User: What is the target, and where does the binder sit on it?

Model: It is a DUF6714 family protein from Enterobacter bugandensis, possibly a single domain of it. The binder, a nanobody, sits against a mostly helical surface with some adjoining loops. Every structure and outcome here is a computed prediction, with no binding measurement behind it.

User: Here are the sequences, numbered sequentially rather than by an antibody scheme.

Target: MKKSIIVCMIHSAFNHPYVNLDHSEEWIRQLTPKAFSYYLPAYLKLIIDHYYDIDALTDTIISMLTPSLTNGSPRKTWINKNLNYFDIKQKEIIALALQYIYKQHSDQNAYHALNVYWNNFLGDKKRDNSEIYA

Starting nanobody: EVQLVESGGGLVQAGESLRLSCAASGSISGAEFVGWYRQPPGKQREGVAAIFSDGSTYYAESVKGRFAISKANAKNTVYLQMNSLRPEDTAVYYCKVQLGFDAYWGQGTQVTVSS

Structure prediction before any mutation:
């Protein structure tokens, strides 16, 4: 998939406003779940456009999209609640963005996120997995 | 604040083996995953291998069947066994540990494979 296509799909699916981002990973971690869901499309676009310039930020953002494999982790509870702010179409676009990042850059955080959760929203496997993690 | 130190790099002939080690200054048993990247001369960094907290592994297609990742949690150490080395495996190899939302990287070890 071309970069321009995935960026266009992000813009279409999320209606995100003027992009003026703080690139600090500390700021991103302090966002409420709702605020994170609001800024996520802009951060995904930033990763896609400037991948090699923002490595630490990329790892943080993608790990915040990745349910922990450890049951009962506070991180798992937080991430599961955040993922409920997105509809199925938006989850498909997030999954496509992660797939692009993995395929383009061999990004191991994106690979992990896809295998744990986001592959469920690609191709004929589309479904909401909230019941699995509830 | 985990510091990672790679070792075991060097100059070898094609077809030979090397074992890379990555010693962590703190516990890696809670990591979401540990892995290896490499940066070939004049190219961008690329993922090589990873081992995840559930024990599953990832390998780049170019190294499948030749490389094996492992970890020893009691020693806070990650290993990369590299067999049947080729000139195209020449790169600086970096260790990475993902702990929660934080990624930690080593400074790298040079591997040079001559024909």
């Amino acid at each position: 998939m071309k970069k321009s296509i995935i960026v266009c799909m992000i813009h279409s699916a999320f209606n995100h406003p003027y992009v003026n981002l703080d690139h600090s990973e500390e700021w991103i971690r302090q966002l409420t779940p709702k605020a994170f869901s609001y800024y996520l499309p802009a951060y995904l676009k930033l990763i896609i456009d400037h991948y090699y310039d923002i490595d630490a930020l990329t790892d943080t953002i993608i790990s915040m999209l990745t349910p922990s494999l450890t049951n009962g982790s506070p991180r798992k509870t937080w991430i599961n609640k955040n993922l409920n702010y997105f509809d199925i179409k938006q989850k498909e676009i997030i999954a496509l963005a992660l797939q692009y990042i993995y395929k383009q850059h061999s990004d191991q955080n994106a690979y992990h996120a896809l295998n744990v959760y986001w592959n469920n929203f690609l191709g004929d496997k589309k479904r909401d997995n909230s019941e699995i993690y509830a | 604040e985990v510091q990672l130190v790679e070792s075991g790099g060097g100059l070898v002939q094609a077809g030979e083996s090397l074992r890379l080690s990555c010693a962590a200054s703190g516990s890696i048993s809670g990591a979401e995953f540990v892995g290896w990247y490499r940066q070939p001369p004049g190219k961008q960094r690329e993922g090589v291998a990873a081992i995840f907290s559930d024990g599953s592994t990832y390998y780049a297609e170019s190294v499948k069947g030749r490389f094996a990742i492992s970890k020893a949690n009691a020693k806070n150490t990650v290993y990369l066994q590299m067999n049947s080395l080729r000139p195209e495996d020449t790169a600086v190899y970096y260790c990475k540990v993902q702990l929660g939302f934080d990624a930690y990287w080593g400074q790298g070890t040079q591997v040079t494979v001559s024909s």

Each variant is compared with the best design so far, the template. What does Y58K do?

Model: The binder's Tyr58, in CDR2, packs against the target's Tyr102 and Tyr111. Lysine there is predicted to diminish binding sharply, and no reliable pose emerges. A flexible, positive side chain may be a poor match for that aromatic patch.

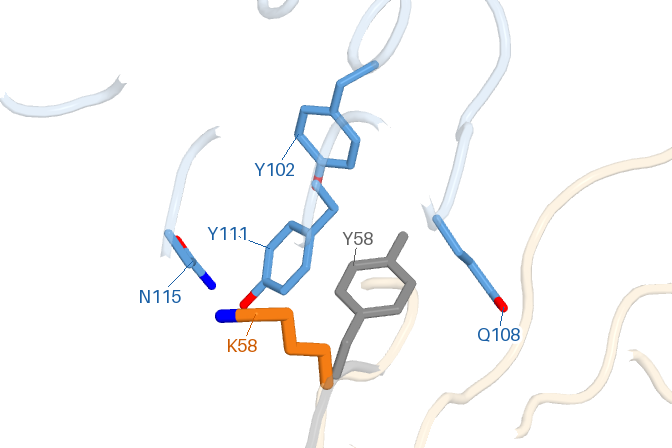
Y58K overlaid on the template's pose near target Tyr102 and Tyr111, with the old side chain gray, the new one orange and target residues blue. These views use one predicted model apiece and draw its polar contacts as dashes; the description keeps to bonds found in a majority of the models.

User: What about D54H?

Model: Asp54, also in CDR2, rests against the target's Leu69. Predicted affinity falls steeply, and the binder's placement becomes uncertain. Histidine is bulkier and lacks the negative charge, but the contacts don't reveal which matters.

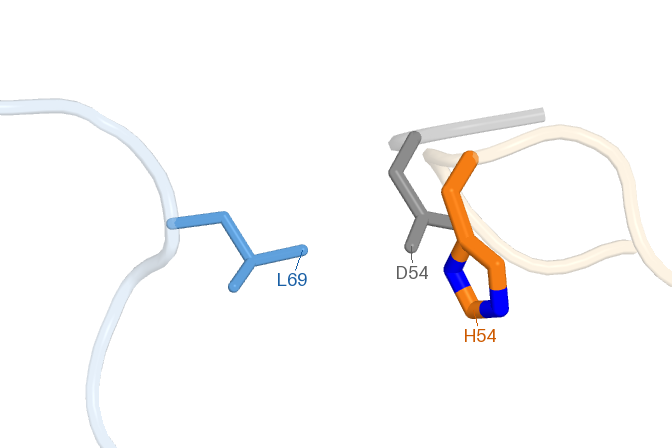
D54H beside target Leu69.

User: And S53G+T57S+F101G?

Model: In CDR2, Ser53 grazes the target's Leu69 and Thr57 its Tyr111. Phe101, in CDR3, packs against target Arg29, Ser63, Met64 and Arg75, while its backbone hydrogen-bonds to Arg29 and Thr60. The combination is expected to reduce affinity greatly and yields no dependable pose. Losing the ring is a plausible cause, though the swaps aren't tested separately.

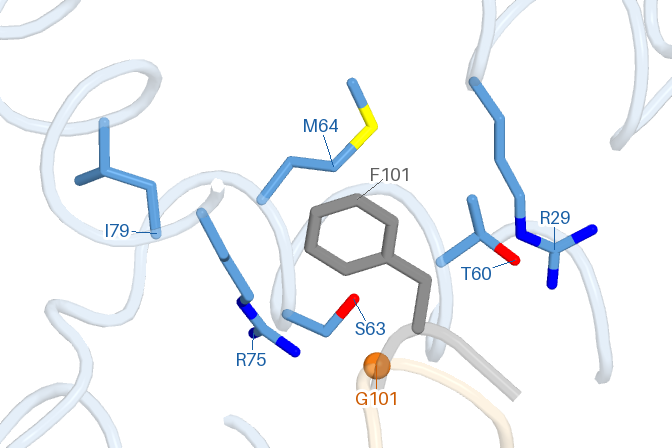
F101G amid target Arg29, Thr60, Ser63, Met64 and Arg75.

User: How does F33Y fare?

Model: Phe33, in CDR1, lies against the target's Gln108, Asn109 and His112. Adding a hydroxyl is predicted to diminish binding. Tyrosine hydrogen-bonds to Asn109 but leaves His112, while the binder's Lys96 loses its bond to Asn109 and Phe101 its backbone bond to Thr60. The new hydrogen bond seems to displace an existing one.

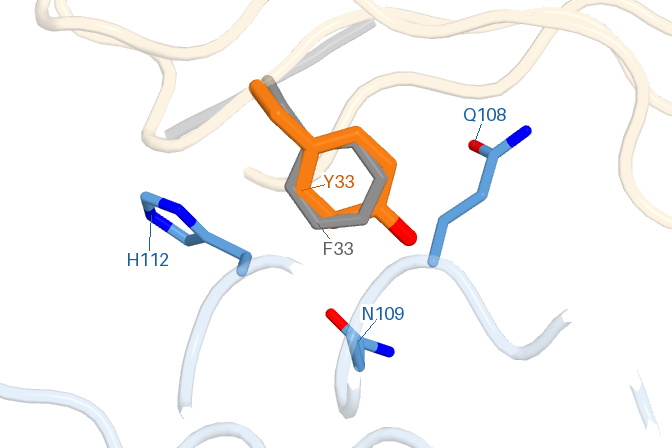
F33Y with target Gln108, Asn109 and His112.

User: What happens with F101W?

Model: This replaces the CDR3 ring lying among the target's Arg29, Ser63, Met64 and Arg75. Predicted affinity rises. Tryptophan keeps that packing and also reaches target Trp78, although the backbone bond to Thr60 goes. Its broader ring probably fills the pocket more fully. This variant becomes the template.

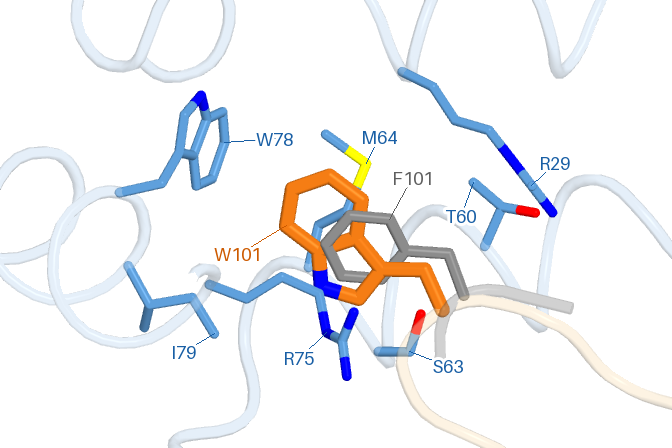
F101W among target Arg29, Ser63, Met64, Arg75 and Trp78.

User: What does G35T+F52Q+S53E do?

Model: The binder's Gly35, in CDR1, brushes target Gln108, and Ser53 brushes Leu69. Its Phe52, in CDR2, packs against Tyr111 and His112. Together the swaps are predicted to diminish binding severely, with no trustworthy pose. Lost aromatic packing or crowding near Gln108 could be responsible, but no swap can be singled out.

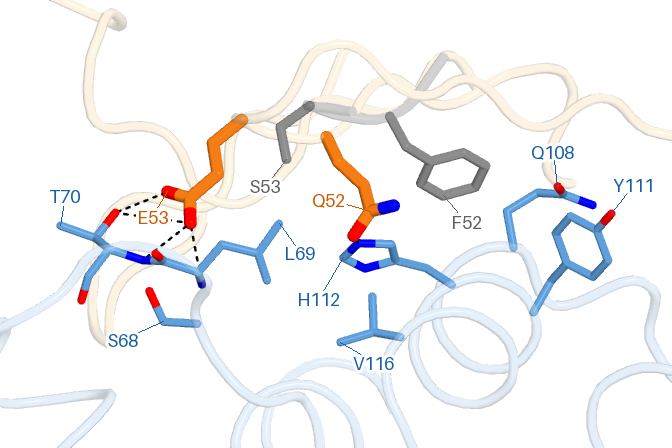
F52Q and S53E near target Leu69, Tyr111 and His112.

User: And Q98R?

Model: Gln98, in CDR3, hydrogen-bonds to the target's Asn109. Arginine is expected to reduce affinity drastically, and the complex has no well-defined arrangement. A longer, positive side chain may fit badly with target Arg75 nearby.

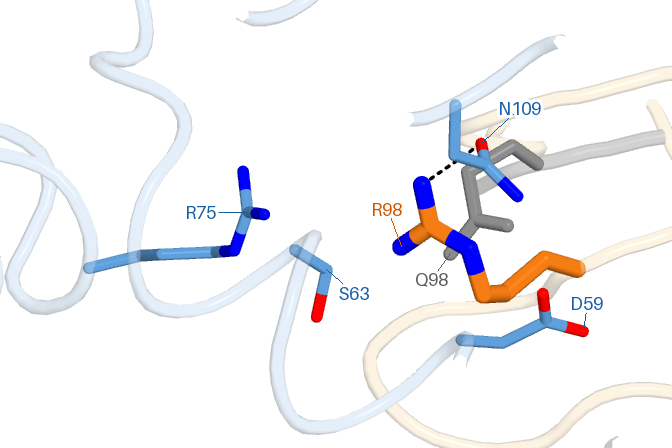
Q98R with target Asp59, Ser63, Arg75 and Asn109.

User: How about E32D?

Model: Glu32, in CDR1, hydrogen-bonds to the target's Ser68. Predicted affinity is essentially unchanged. The shorter aspartate gives up that bond and only skims His112, which suggests the Ser68 bond contributes little. The template keeps glutamate.

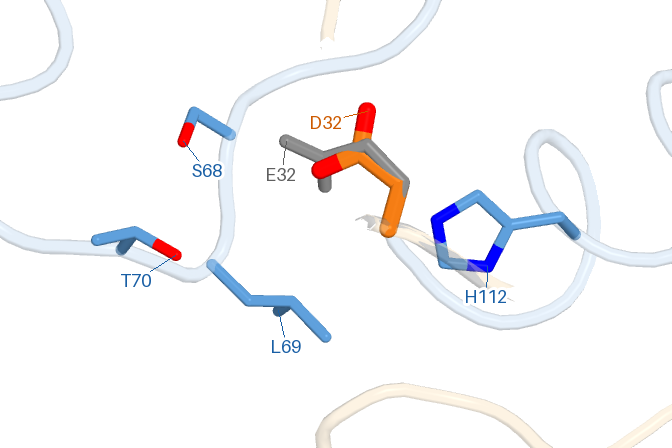
E32D near target Ser68 and His112.

User: What about E32D+Y58E+W101Y?

Model: The binder's Glu32 bonds to target Ser68, Tyr58 meets Tyr102 and Tyr111, and Trp101 occupies the pocket reaching Trp78. Predicted affinity falls a long way. Asp32 packs against His112, and Glu58 hydrogen-bonds to Tyr102 while still touching Tyr111. Tyr101 retains Ser63, Met64 and the backbone bond to Arg29, but no longer packs against Arg29, Arg75 or Trp78. Since E32D alone is neutral, the emptier pocket or the new charge at 58 is the likelier cause.

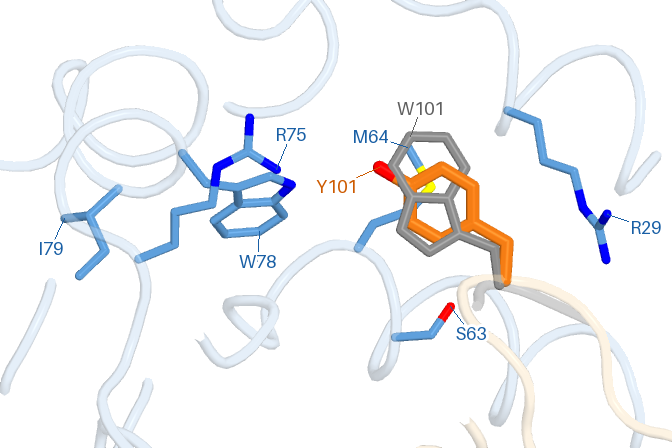
W101Y among target Arg29, Ser63, Met64, Arg75 and Trp78.

User: And F33M+S53K+D102S?

Model: Phe33 contacts the target's Gln108, Asn109 and His112, Ser53 grazes Leu69, and Asp102 in CDR3 forms a salt bridge with Arg29. This set is expected to reduce affinity substantially. Met33 touches only Gln108, and neither Lys53 nor Ser102 holds a lasting contact. The binder also loses its bonds from Glu32 to Ser68 and Lys96 to Asn109. New contacts from its Phe52 to Gln108, Asp54 to His112 and Trp101 to Thr60 apparently don't compensate.

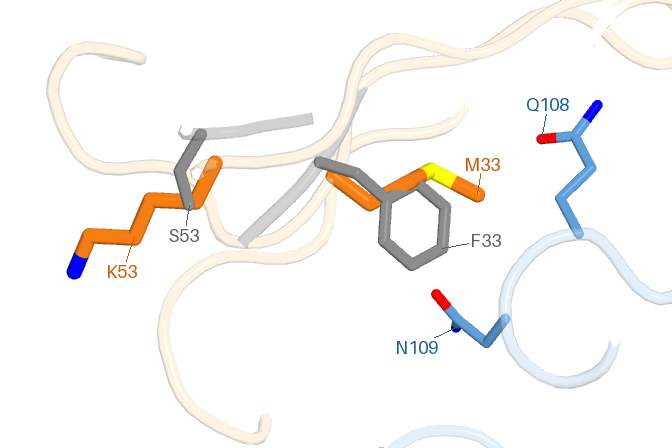
F33M and S53K near target Gln108 and Asn109, with the template overlaid on the variant's pose.

User: What does F33Y do now that Trp101 is present?

Model: Phe33 still sits against the target's Gln108, Asn109 and His112. Here tyrosine is predicted to diminish binding strongly. Again it leaves His112 and bonds to Asn109 while the binder's Lys96 loses that partner, although Trp101 gains a backbone bond to Thr60. The repeat supports the idea of competition for Asn109.

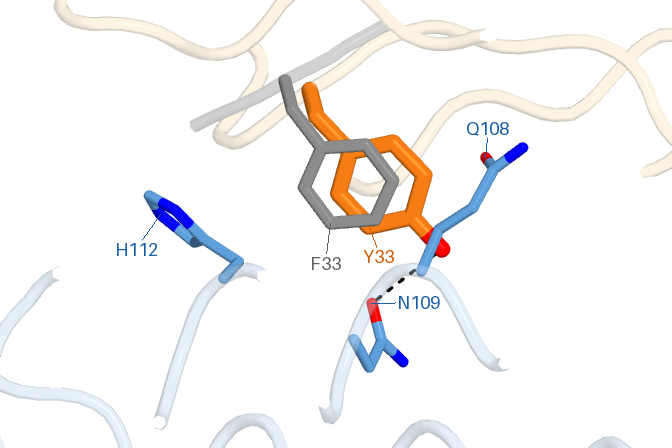
F33Y in the Trp101 template, beside target Gln108, Asn109 and His112.

User: How does A50E+F52L+Y58R fare?

Model: All are in CDR2: Ala50 packs against the target's Gln108, Phe52 against Tyr111 and His112, and Tyr58 against Tyr102 and Tyr111. Predicted affinity falls sharply, leaving no credible pose. The variant removes two rings, puts an acid in alanine's small space and again makes position 58 positive. Any of these could contribute.

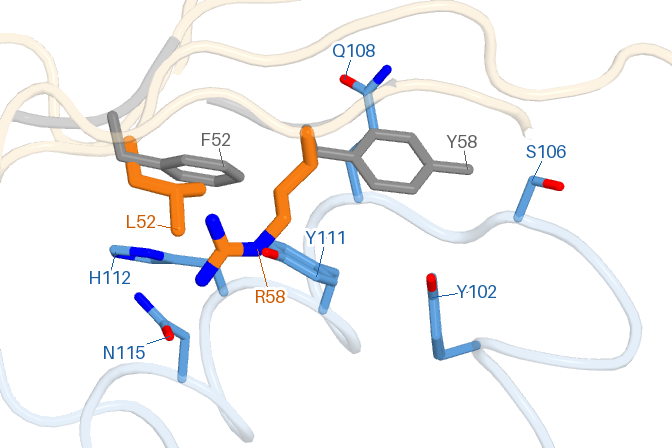
Y58R and F52L overlaid on the template's pose near target Tyr102, Tyr111 and His112.

User: What about F33V?

Model: This removes the CDR1 ring from the target's Gln108, Asn109 and His112. The swap is predicted to boost binding. Valine packs only against His112, and the binder's Glu32 loses its Ser68 bond, but Gln98 now packs against Ser63 and Asn109. A compact side chain may leave room for CDR3 to settle closer. Val33 joins Trp101 in the template.

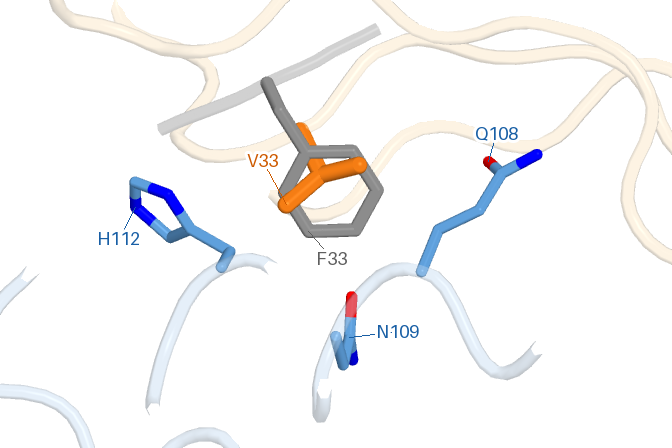
F33V beside target Gln108, Asn109 and His112.

User: And S53E+Y58Q+D102N?

Model: Ser53 lightly touches the target's Leu69 and His112, Tyr58 packs against Tyr102 and Tyr111, and the binder's Asp102 pairs with Arg29. The trio is expected to enhance affinity. Glu53 packs against Leu69 and hydrogen-bonds to its backbone, Gln58 keeps only Tyr111, and Asn102 replaces the salt bridge with a hydrogen bond. Val33 also reaches Gln108. The new hold on the Leu69 loop may help, but no swap is isolated, and S53E also appeared in an unfavorable combination. All three enter the template.

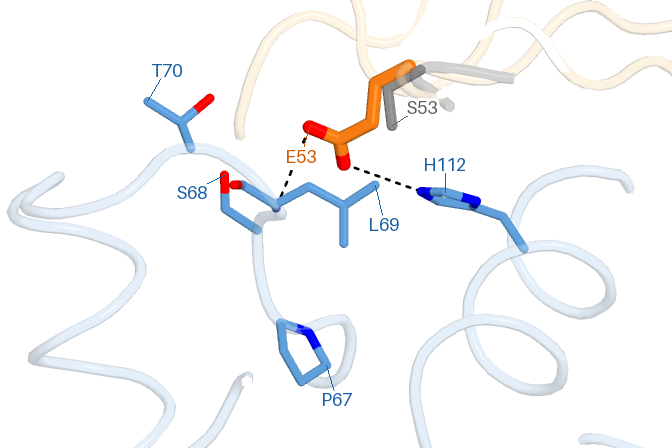
S53E against target Ser68, Leu69 and Thr70.

User: What happens with N102T?

Model: The binder's Asn102 hydrogen-bonds to target Arg29. The swap is expected to leave affinity about the same. Threonine makes only a glancing contact with Arg29, so that bond seems dispensable. Asparagine stays.

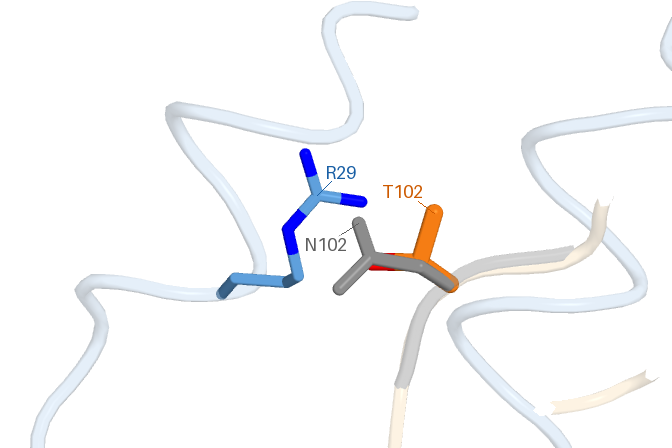
N102T next to target Arg29.

User: How about E32Y+G35H+E53T?

Model: In this template, Glu32 forms a salt bridge with the target's Arg75, Gly35 brushes Gln108, and Glu53 holds Leu69. The swaps are predicted to diminish binding greatly, and no convincing pose results. Both acids disappear and a ring replaces glycine, so lost polar contacts and crowding are both possible explanations.

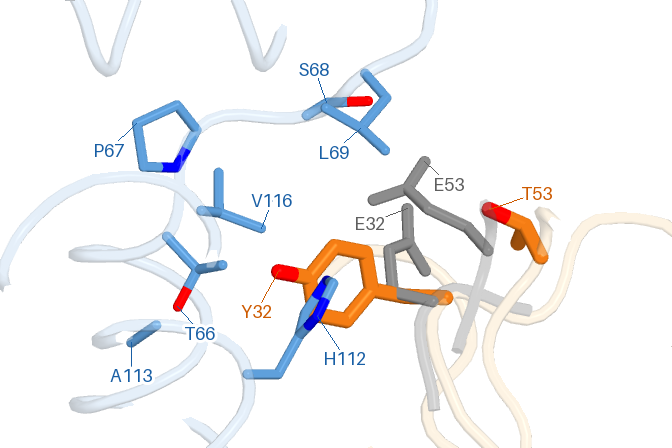
E32Y and E53T overlaid on the template's pose near target Ser68, Leu69 and His112.

User: Which design comes out best overall?

Model: The one carrying F33V+S53E+Y58Q+F101W+D102N. Its predicted affinity is far above the starting nanobody's, and its interface is modelled with confidence.

Final nanobody: EVQLVESGGGLVQAGESLRLSCAASGSISGAEVVGWYRQPPGKQREGVAAIFEDGSTQYAESVKGRFAISKANAKNTVYLQMNSLRPEDTAVYYCKVQLGWNAYWGQGTQVTVSS

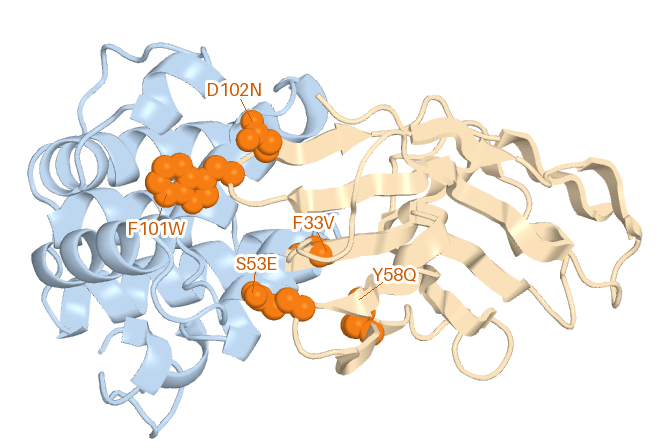
The final complex, with the target pale blue, the binder pale orange and side chains that differ from the start as orange spheres.

User: So what does this target want from a binder?

Model: The predictions favor tryptophan at binder position 101, filling the pocket of target Arg29, Ser63, Met64, Arg75 and Trp78, and a compact hydrophobic residue such as valine at 33. They also favor keeping the binder's Lys96 and Gln98 bonded to target Asn109, with Lys96 paired to Asp59.

Target Gln108 is held by binder Trp36, Tyr37, Ala49 and Ala50, and Tyr111 and His112 by binder Phe52. Keeping Gly35, Ala50 and Phe52 looks prudent, though they change only in combinations. The best design has glutamate at 53 on the Leu69 loop and neutral glutamine at 58, supported only as part of a group. Position 32 tolerates either acid, and 102 asparagine or threonine.

The predictions argue against tyrosine at 33, histidine at 54, lysine at 58 and arginine at 98. Less directly, they discourage any charge at 58 and shrinking the ring at 101.